Minibinder variants against a site-specific integrase

The target was a site-specific integrase from Eubacteriales.

Target sequence: MKLKDAIEEWLDELDIEKASKETIRAYTNSLKVFSKYMCDSTKLDNIKAIHIKEFAKFNKERGLKIKTQNGHISIISVLYTYLVDEVIVSKNLGYSVKLVNGNDKKEIEVLPKIKLKH

Starting binder sequence: MFSKEIEELIEEFAKSVDWKNFGEESFDKIWTGAEKLFKERPDKYKIFAKEAEKEFGLDNLINNPDRVIVRFLEAMMLAAIKHGFSNN

The predicted pose of the binder on its target:
């Protein structure tokens, strides 16, 4: 199954479930960026966690803020939740990816005082 | 499945998002909003992180706040699908 076809199937399901046009548009736009990056013919079986990490790096290189890069990962996770629920794939690859900023020592010991830093 | 308390938290947050103008710039604002929410409600952070570990089959989320926020945004986007925001 190609990634492009999986995205189209998921977006069709959102329309059947009567998700708002704004919600569908928002997720469509983000997933088109990912699909274009991976190429239209890419099969789901060939997508690994490293490719999602490379997508995050691509977004950094084109000037996206770190929080925006992580937002794309969140939407990829939503797609993969559908694909796992439909038994199309066995894992949600959005869960396996290190976040772009990657510095897990940064104020981790102050978890109860969640930072507002940008 | 999240507890009712956490479902209400997620739904309230989802309602605050400007879905009409959603684009790549929106992620920064939404992320910052989630950070503020959990700073104001650290007990909710702990509850959500534990429930997210069970719901998503993940380990050790609570010690990785950026990963908790990614999962919270995922949960919010799933709720937005189910509830729409064509609420009238």
């Amino acid at each position: 199954m190609k990634l492009k076809d999986a995205i189209e199937e998921w977006l069709d399901e959102l329309d059947i479930e009567k998700a708002s046009k704004e919600t569908i548009r928002a997720y469509t736009n983000s997933l088109k960026v990912f699909s274009k990056y991976m190429c239209d013919s890419t099969k789901l079986d060939n997508i690994k966690a490293i490719h999602i990490k490379e997508f995050a790096k691509f977004n950094k290189e084109r000037g996206l803020k770190i929080k925006t890069q992580n937002g794309h990962i969140s939407i990829i996770s939503v797609l993969y939740t559908y694909l796992v629920d439909e038994v199309i794939v066995s894992k949600n690859l959005g869960y396996s990816v290190k976040l772009v900023n990657g510095n897990d020592k940064k104020e981790i010991e102050v978890l109860p005082k969640i930072k507002l830093k940008h | 499945m999240f507890s009712k308390e956490i479902e209400e938290l997620i739904e309230e947050f989802a309602k605050s998002v400007d879905w009409k103008n959603f684009g790549e710039e929106s992620f920064d604002k939404i992320w910052t909003g989630a950070e503020k929410l959990f700073k104001e409600r650290p007990d909710k952070y702990k509850i959500f992180a534990k429930e997210a570990e069970k719901e998503f089959g993940l380990d050790n989320l609570i010690n990785n706040p950026d990963r908790v926020i990614v999962r919270f945004l995922e949960a919010m986007m799933l709720a937005a699908i189910k509830h729409g925001f064509s609420n009238n």

Every structure and binding effect described here was predicted by computation, and none was measured.

1. The first trial combined Glu24→Asp, Pro42→Met, Met77→Gln and Phe85→Tyr. Binder Glu24 had formed a salt bridge with target Arg62, and Met77 had rested against target Tyr27, Ser74, Ile75 and Val78; the other two made little contact. According to the structural model, the edits decreased binding. The variant could not be placed reliably on the target. A shortened acid or a polar amide among hydrophobic neighbours may have been responsible, but neither was tested alone. The starting binder remained the working design.

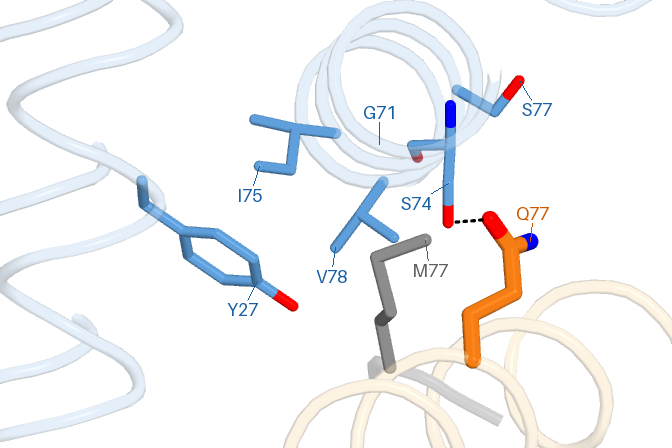
Met77→Gln near target Tyr27, Ile75 and Val78, with the old side chain gray, the new one orange and target residues blue. In every panel, a dashed line is a polar contact in that particular model; the description keeps to bonds found in a majority of the models.

2. Leu58→Arg changed a binder loop residue that lay against target Tyr95. The edit was predicted to be roughly neutral for binding and was not kept. Arginine touched the same tyrosine, suggesting that its aliphatic stem could stand in for leucine.

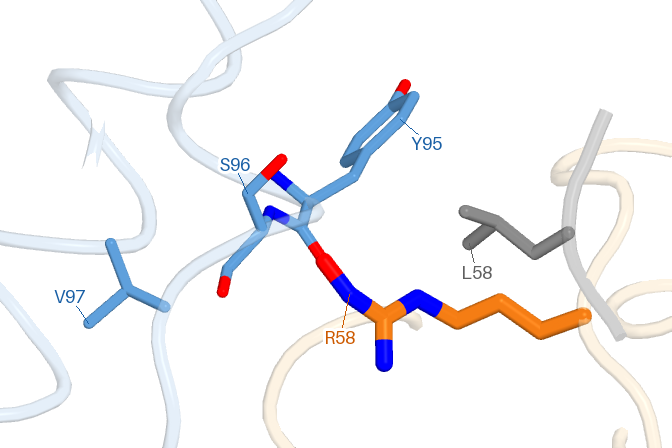
Leu58→Arg beside target Tyr95, Ser96 and Val97.

3. Met77→Phe, in binder helix 4, replaced the residue contacting target Tyr27, Ser74, Ile75 and Val78. The variant showed a large gain in predicted affinity and became the working design. Phenylalanine kept the backbone hydrogen bond to target Tyr27 and all the packing partners except Val78. Since no partner was added, the gain probably reflected fit: a rigid aromatic ring may fill this largely hydrophobic site better than flexible methionine.

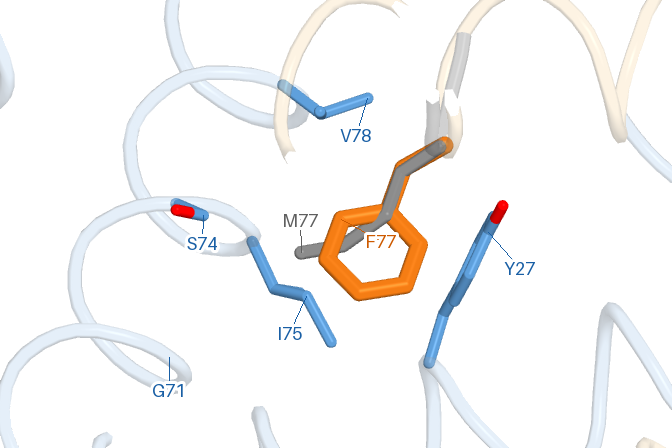
Met77→Phe among target Tyr27, Ser74, Ile75 and Val78.

4. Tyr45→Phe, Phe56→Leu, Leu58→Ile and Glu74→His were made together. Binder Tyr45 had no stable target contact, Phe56 and Leu58 had touched target Tyr95, and Glu74 had hydrogen-bonded to target Thr81 and Tyr95. In the model, the set strongly disfavored binding, and it was dropped. Leu56 still reached the tyrosine, but Ile58 did not, and His74 kept only the hydrogen bond to Thr81. A weaker hold around target Tyr95 was a plausible cause, though no single edit could be blamed.

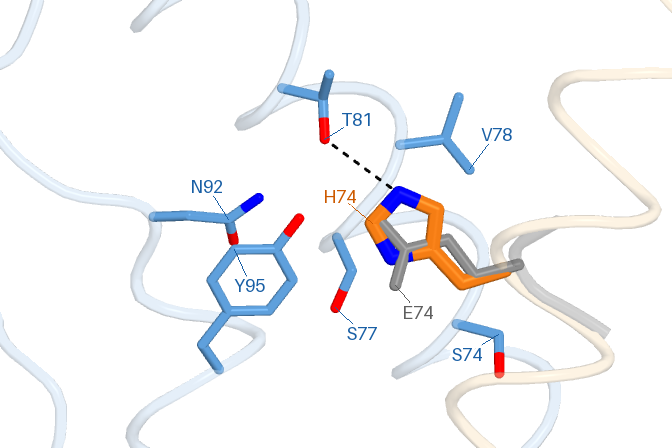
Glu74→His with target Ser77, Val78, Thr81 and Tyr95.

5. Ser86→Tyr enlarged a loop residue near the binder's C-terminus that had grazed target Ser20 and Glu22. Grafting it onto the working design loosened the predicted grip, so serine stayed. The tyrosine packed against both residues, but covering such polar groups with a ring may have cost more in lost hydration than it returned.

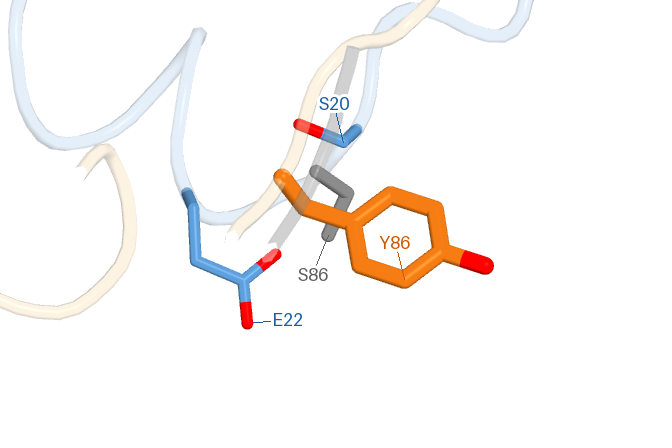
Ser86→Tyr next to target Ser20 and Glu22.

6. Glu35→Asn, in binder helix 2, replaced an acid that formed a salt bridge with target Lys67. The variant was predicted to bind worse than the working design and was discarded. Asn35 only brushed target Ile108, while binder Asp28 took up a salt bridge with the lysine. That substitute pairing apparently did not make up for the charge and reach of glutamate at position 35.

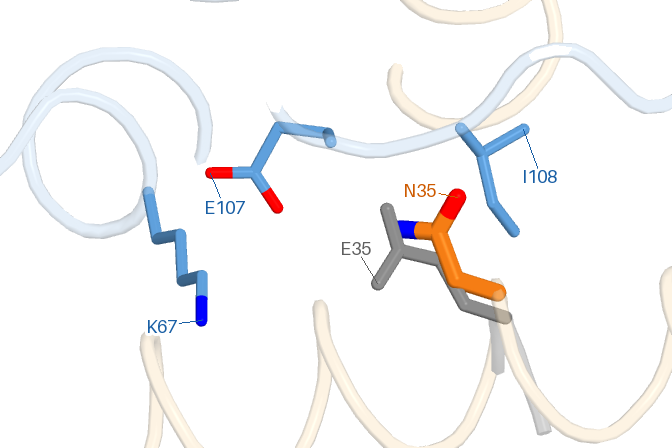
Glu35→Asn with target Lys67, Glu107 and Ile108.

7. Phe27→His altered a ring on binder helix 2 that sat against target Thr68, Gly71, His72 and Ile75. According to the model, binding decreased sharply, and the edit was rejected. Histidine retained these contacts except His72. A glycine in a helix leaves a hollow that a broad nonpolar ring can cover, and the smaller, more polar imidazole probably did this poorly.

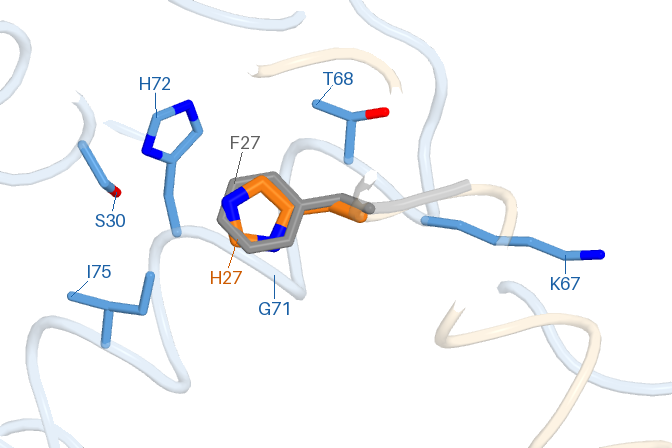
Phe27→His facing target Thr68, Gly71, His72 and Ile75.

8. This trial combined Asp28→Glu, Phe56→Arg, Arg67→Glu and Leu78→Lys. Binder Asp28 had made only glancing contact with target Lys65, Lys67 and Thr68, as had Arg67 with target Leu99. Phe56 had leaned on target Tyr95, and Leu78 on target Val78. The combination was predicted to be beneficial for binding, and all four edits were carried forward. Glu28 formed a salt bridge with target Lys65, Arg56 added a hydrogen bond to Tyr95, and Glu67 stayed peripheral. Lys78 preserved the valine contact and hydrogen-bonded to target Thr81, which lost its bond to binder Glu74. Longer side chains reaching polar partners may have helped, but their contributions were not separated.

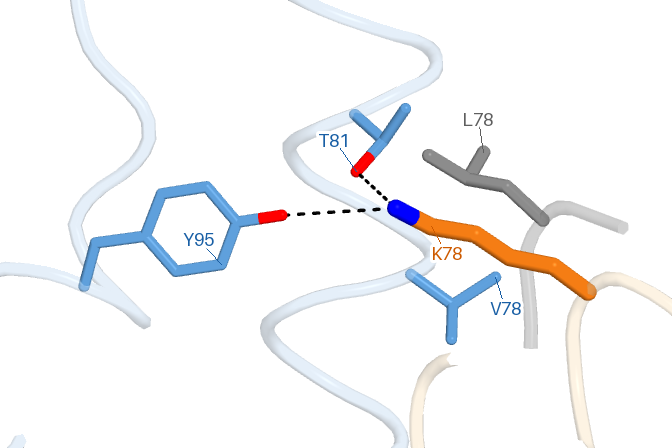
Leu78→Lys near target Val78, Thr81 and Tyr95.

9. Ala80→Val added bulk where binder helix 4 had lightly touched target Thr23 and Tyr27. The computed result was a loss in affinity, and alanine was retained. Valine packed against the threonine, but its branched side chain may have crowded the site, and it generally suits a helix less well than alanine.

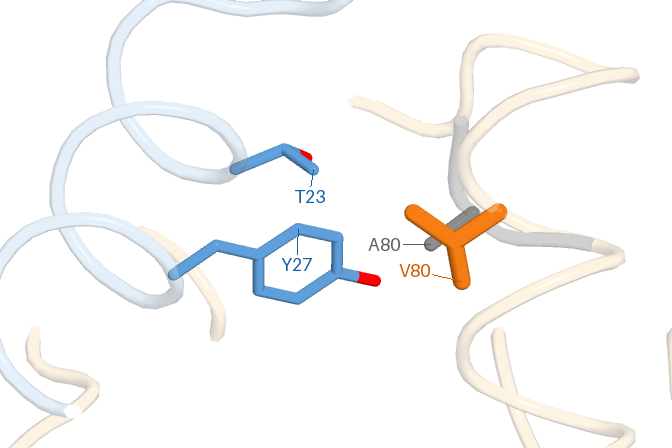
Ala80→Val beside target Thr23 and Tyr27.

10. Ile81→Val shortened a residue of binder helix 4 that contacted target Leu14 and Tyr27. The edit disfavored binding in the model and was not adopted. Valine kept both partners, and binder Glu28 gained packing against target Lys65. The contacts alone did not explain the loss, although the smaller side chain may have filled the hydrophobic patch less completely.

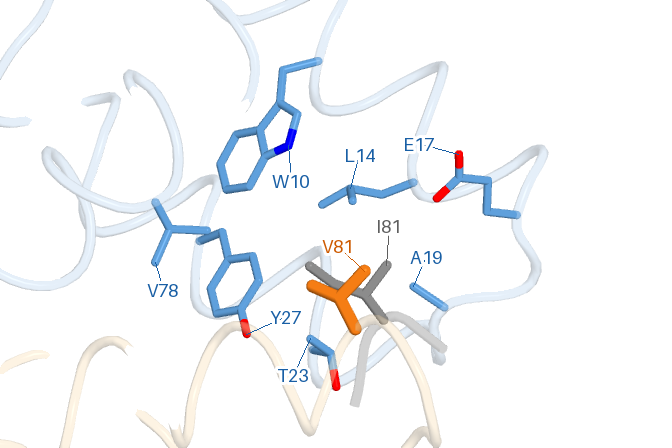
Ile81→Val among target Trp10, Leu14 and Tyr27.

11. Glu67→Ser removed a charge from binder helix 4, at a position that skimmed target Leu99. Adding it to the working design left the predicted grip essentially unchanged, and glutamate stayed. Serine made the same marginal contact, suggesting that neither side chain contributed much.

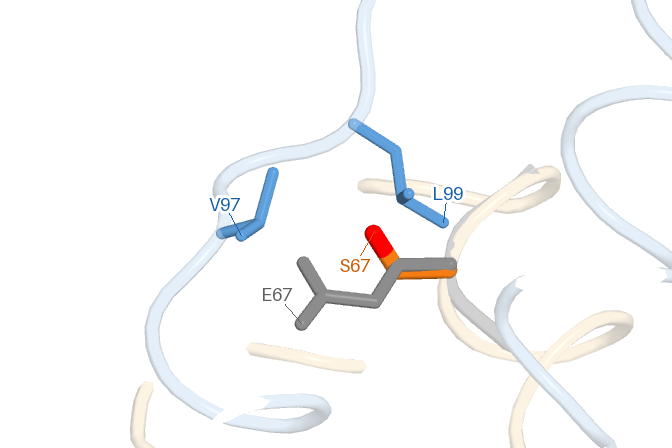
Glu67→Ser near target Val97 and Leu99.

12. Arg56→Leu, in binder helix 3, replaced a residue that both packed against and hydrogen-bonded to target Tyr95. The variant was predicted to bind better than the working design and took its place. Leucine kept the packing without the hydrogen bond. Binder Leu58 also settled against the tyrosine, and Glu28 against target Lys65. Nonpolar cover for the tyrosine ring thus seemed worth more than a hydrogen bond from a flexible arginine. The result also made Leu56 a less likely cause of the loss in trial 4.

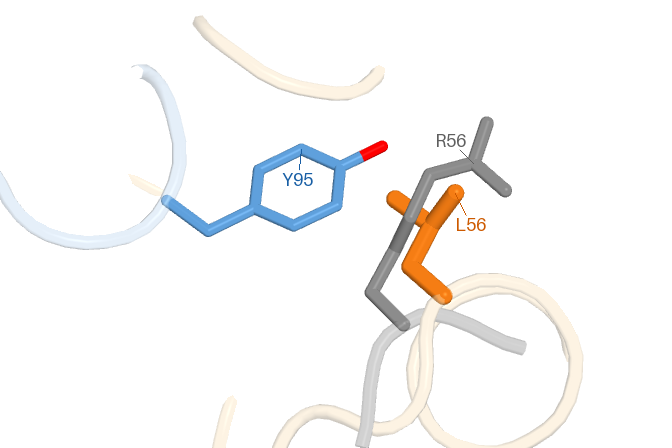
Arg56→Leu beside target Tyr95.

13. Phe27→Tyr, Glu67→Tyr, Ala80→Asn and Ile81→Phe were introduced together. Binder Phe27 had covered the patch around target Gly71, and Glu67 had no stable contact. Ala80 had grazed target Thr23 and Tyr27, while Ile81 had packed against target Leu14 and Tyr27. The model indicated a large decrease in binding, and the set was discarded. The binder's new Tyr27 hydrogen-bonded to target Ser30 but lost His72 and Ile75. Tyr67 reached target Lys98 and Leu99, Asn80 hydrogen-bonded to target Thr23 and Tyr27, and Phe81 added target Trp10. Meanwhile, binder Trp19 and Lys20 lost their backbone hydrogen bonds to target Arg25. The combined bulk may have shifted the binder, creating new contacts at the expense of better ones.

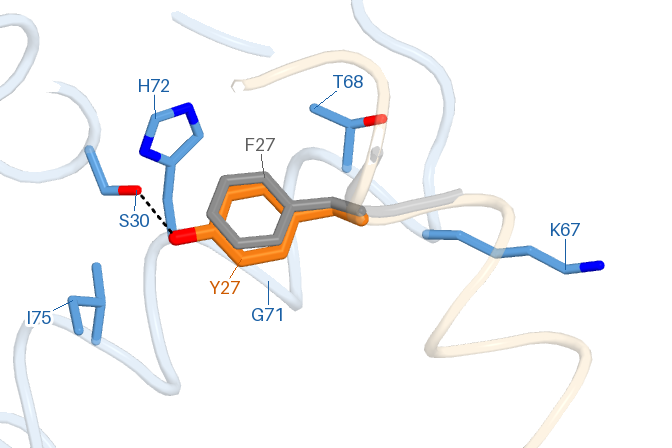
Phe27→Tyr with target Ser30, Thr68, Gly71, His72 and Ile75.

14. The next edits were Glu28→Gln, Val70→His, Phe77→Leu and Lys78→Met. Binder Glu28 had paired with target Lys65, and Val70 had touched target Asn70 and Ser74. Phe77 had occupied the site beside target Tyr27, and Lys78 had hydrogen-bonded to target Thr81. Together the edits were predicted to be highly detrimental to binding, and none was kept. All four positions still touched the target, but the Lys65 salt bridge and Thr81 hydrogen bond disappeared, and binder Trp19 and Leu58 lost contacts. Those losses and removal of the ring at position 77 could each have contributed.

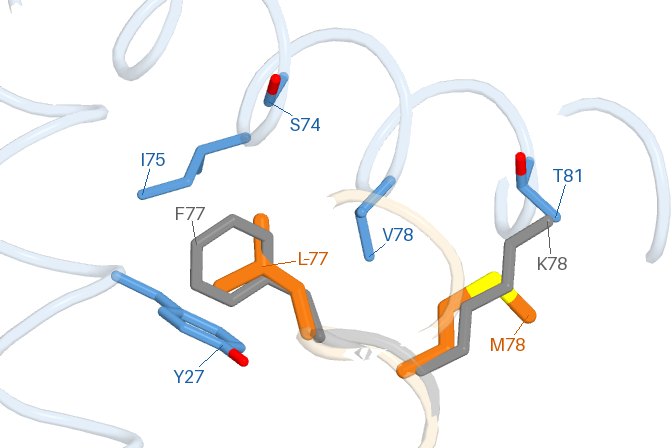
Phe77→Leu and Lys78→Met near target Tyr27, Ile75, Val78 and Thr81, with the old binder laid onto the new pose.

15. Arg71→Ser shortened a residue of binder helix 4 that hydrogen-bonded to target Ser77 and the Gly94 backbone while lying against Tyr95. The variant showed a large loss in computed affinity and was rejected. Serine made no stable target contact. It was probably too short to replace arginine, which offers both a long stem for packing and a tip that donates several hydrogen bonds.

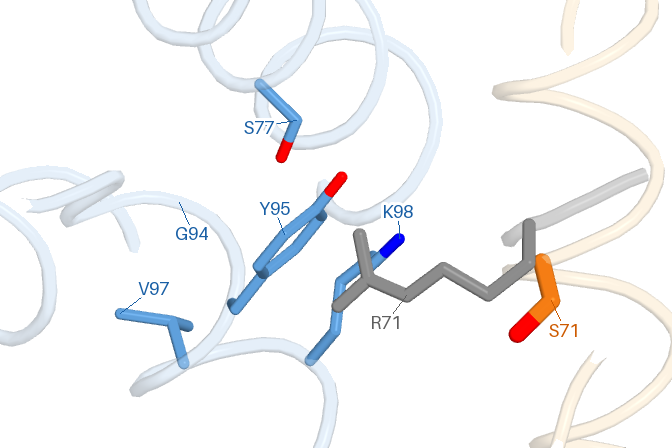
Arg71→Ser with target Ser77, Gly94 and Tyr95.

16. Phe27→Gly, Leu58→Phe, Phe77→Met and Gly84→Tyr were combined. The binder's Phe27 and Phe77 had both packed around target Ile75, Leu58 had touched target Tyr95, and Gly84 had brushed target Ala19 and Ser20. The edits strongly disfavored predicted binding and were dropped. No dependable bound arrangement emerged, so new contacts could not be assigned. Removing both rings was a likely cause, consistent with trials 3 and 7, though the other edits may also have mattered.

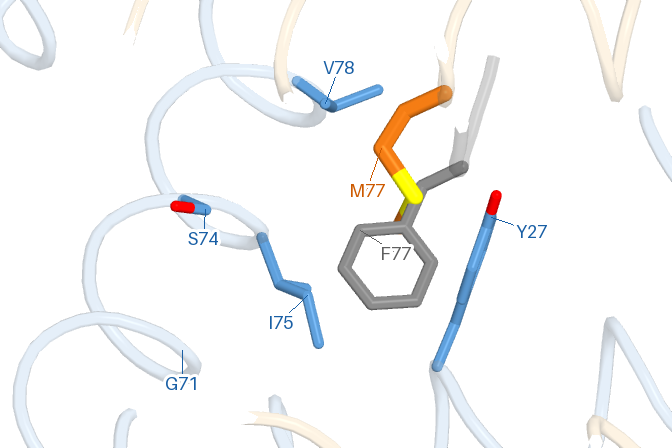
Phe77→Met among target Tyr27, Ser74, Ile75 and Val78.

17. Ser86→Tyr was tried again, this time with the binder's serine hydrogen-bonded to target Glu22. The variant performed worse than the working design in the prediction and was not kept. Tyrosine lost that bond and only skimmed target Ser20 and Glu22. Together with trial 5, this suggested that the polar edge suited a small hydroxyl side chain better than a bulky one.

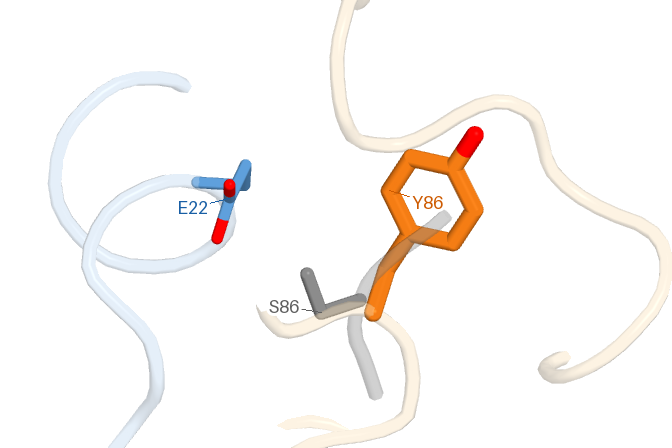
Ser86→Tyr beside target Glu22, with the old binder laid onto the new pose.

18. This trial combined Trp19→Ser, Glu28→Lys, Leu56→Trp and Phe77→Asp. Binder Trp19 had contacted target Thr23, Arg25 and Ala26, and Glu28 had paired with target Lys65. Leu56 had touched target Tyr95, and Phe77 target Tyr27, Ser74 and Ile75. According to the model, binding decreased greatly, and the working design was left unchanged. The variant's position on the target was uncertain. An acid in a hydrophobic site and a lysine facing another lysine were plausible liabilities, but neither was isolated.

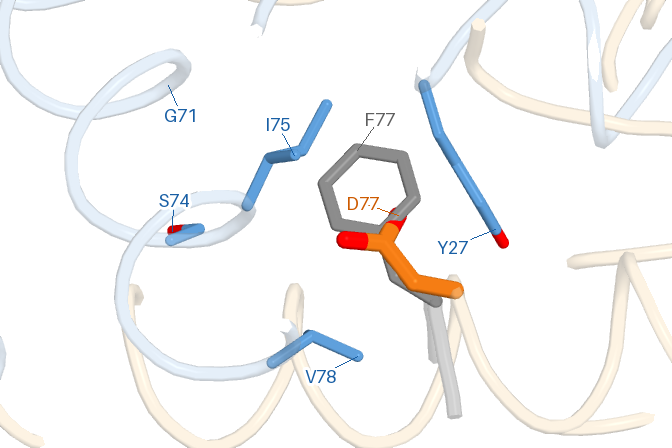
Phe77→Asp near target Tyr27, Ser74 and Ile75, with the variant laid onto the earlier design's pose.

The best design overall came from trial 12 and differed from the start by Asp28→Glu, Phe56→Leu, Arg67→Glu, Met77→Phe and Leu78→Lys. It was predicted to bind far better than the starting binder, and its interface was modelled with confidence.

Final binder sequence: MFSKEIEELIEEFAKSVDWKNFGEESFEKIWTGAEKLFKERPDKYKIFAKEAEKELGLDNLINNPDEVIVRFLEAMFKAAIKHGFSNN

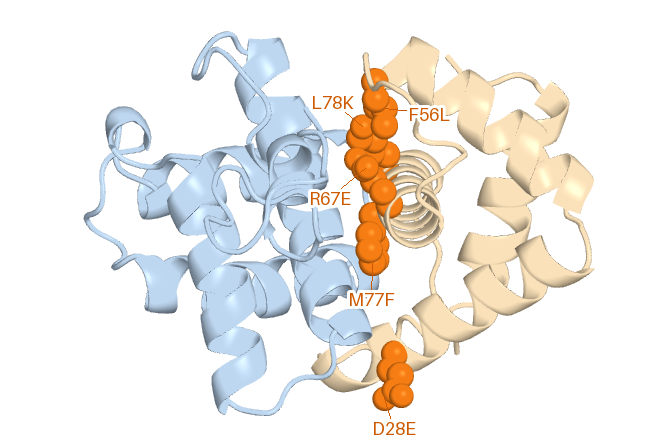
The final complex, with the target pale blue, the binder pale orange and the side chains that differ from the start as orange spheres.

The predictions favored a hydrophobic centre on the binder: Phe27 over target Gly71 and Ile75, Phe77 against target Tyr27 and Ile75, and Ile81 against target Leu14 and Tyr27. Around target Tyr95, they favored the long, hydrogen-bonding Arg71 and leucine over arginine at position 56, while position 58 accepted either. Binder Glu74 and Lys78 supplied nearby hydrogen bonds, although they were changed only in groups.

The favored design also set acids against the target's basic residues, with binder Glu24 facing Arg62, Glu28 facing Lys65 and Glu35 facing Lys67; only Glu35 was tested alone. Binder position 67 tolerated glutamate or serine. The predictions argued against histidine at 27, shorter side chains at 35, 71 and 81, and added bulk at 80 and 86. Less directly, they argued against a polar or charged residue at 77, where phenylalanine gave the largest predicted gain.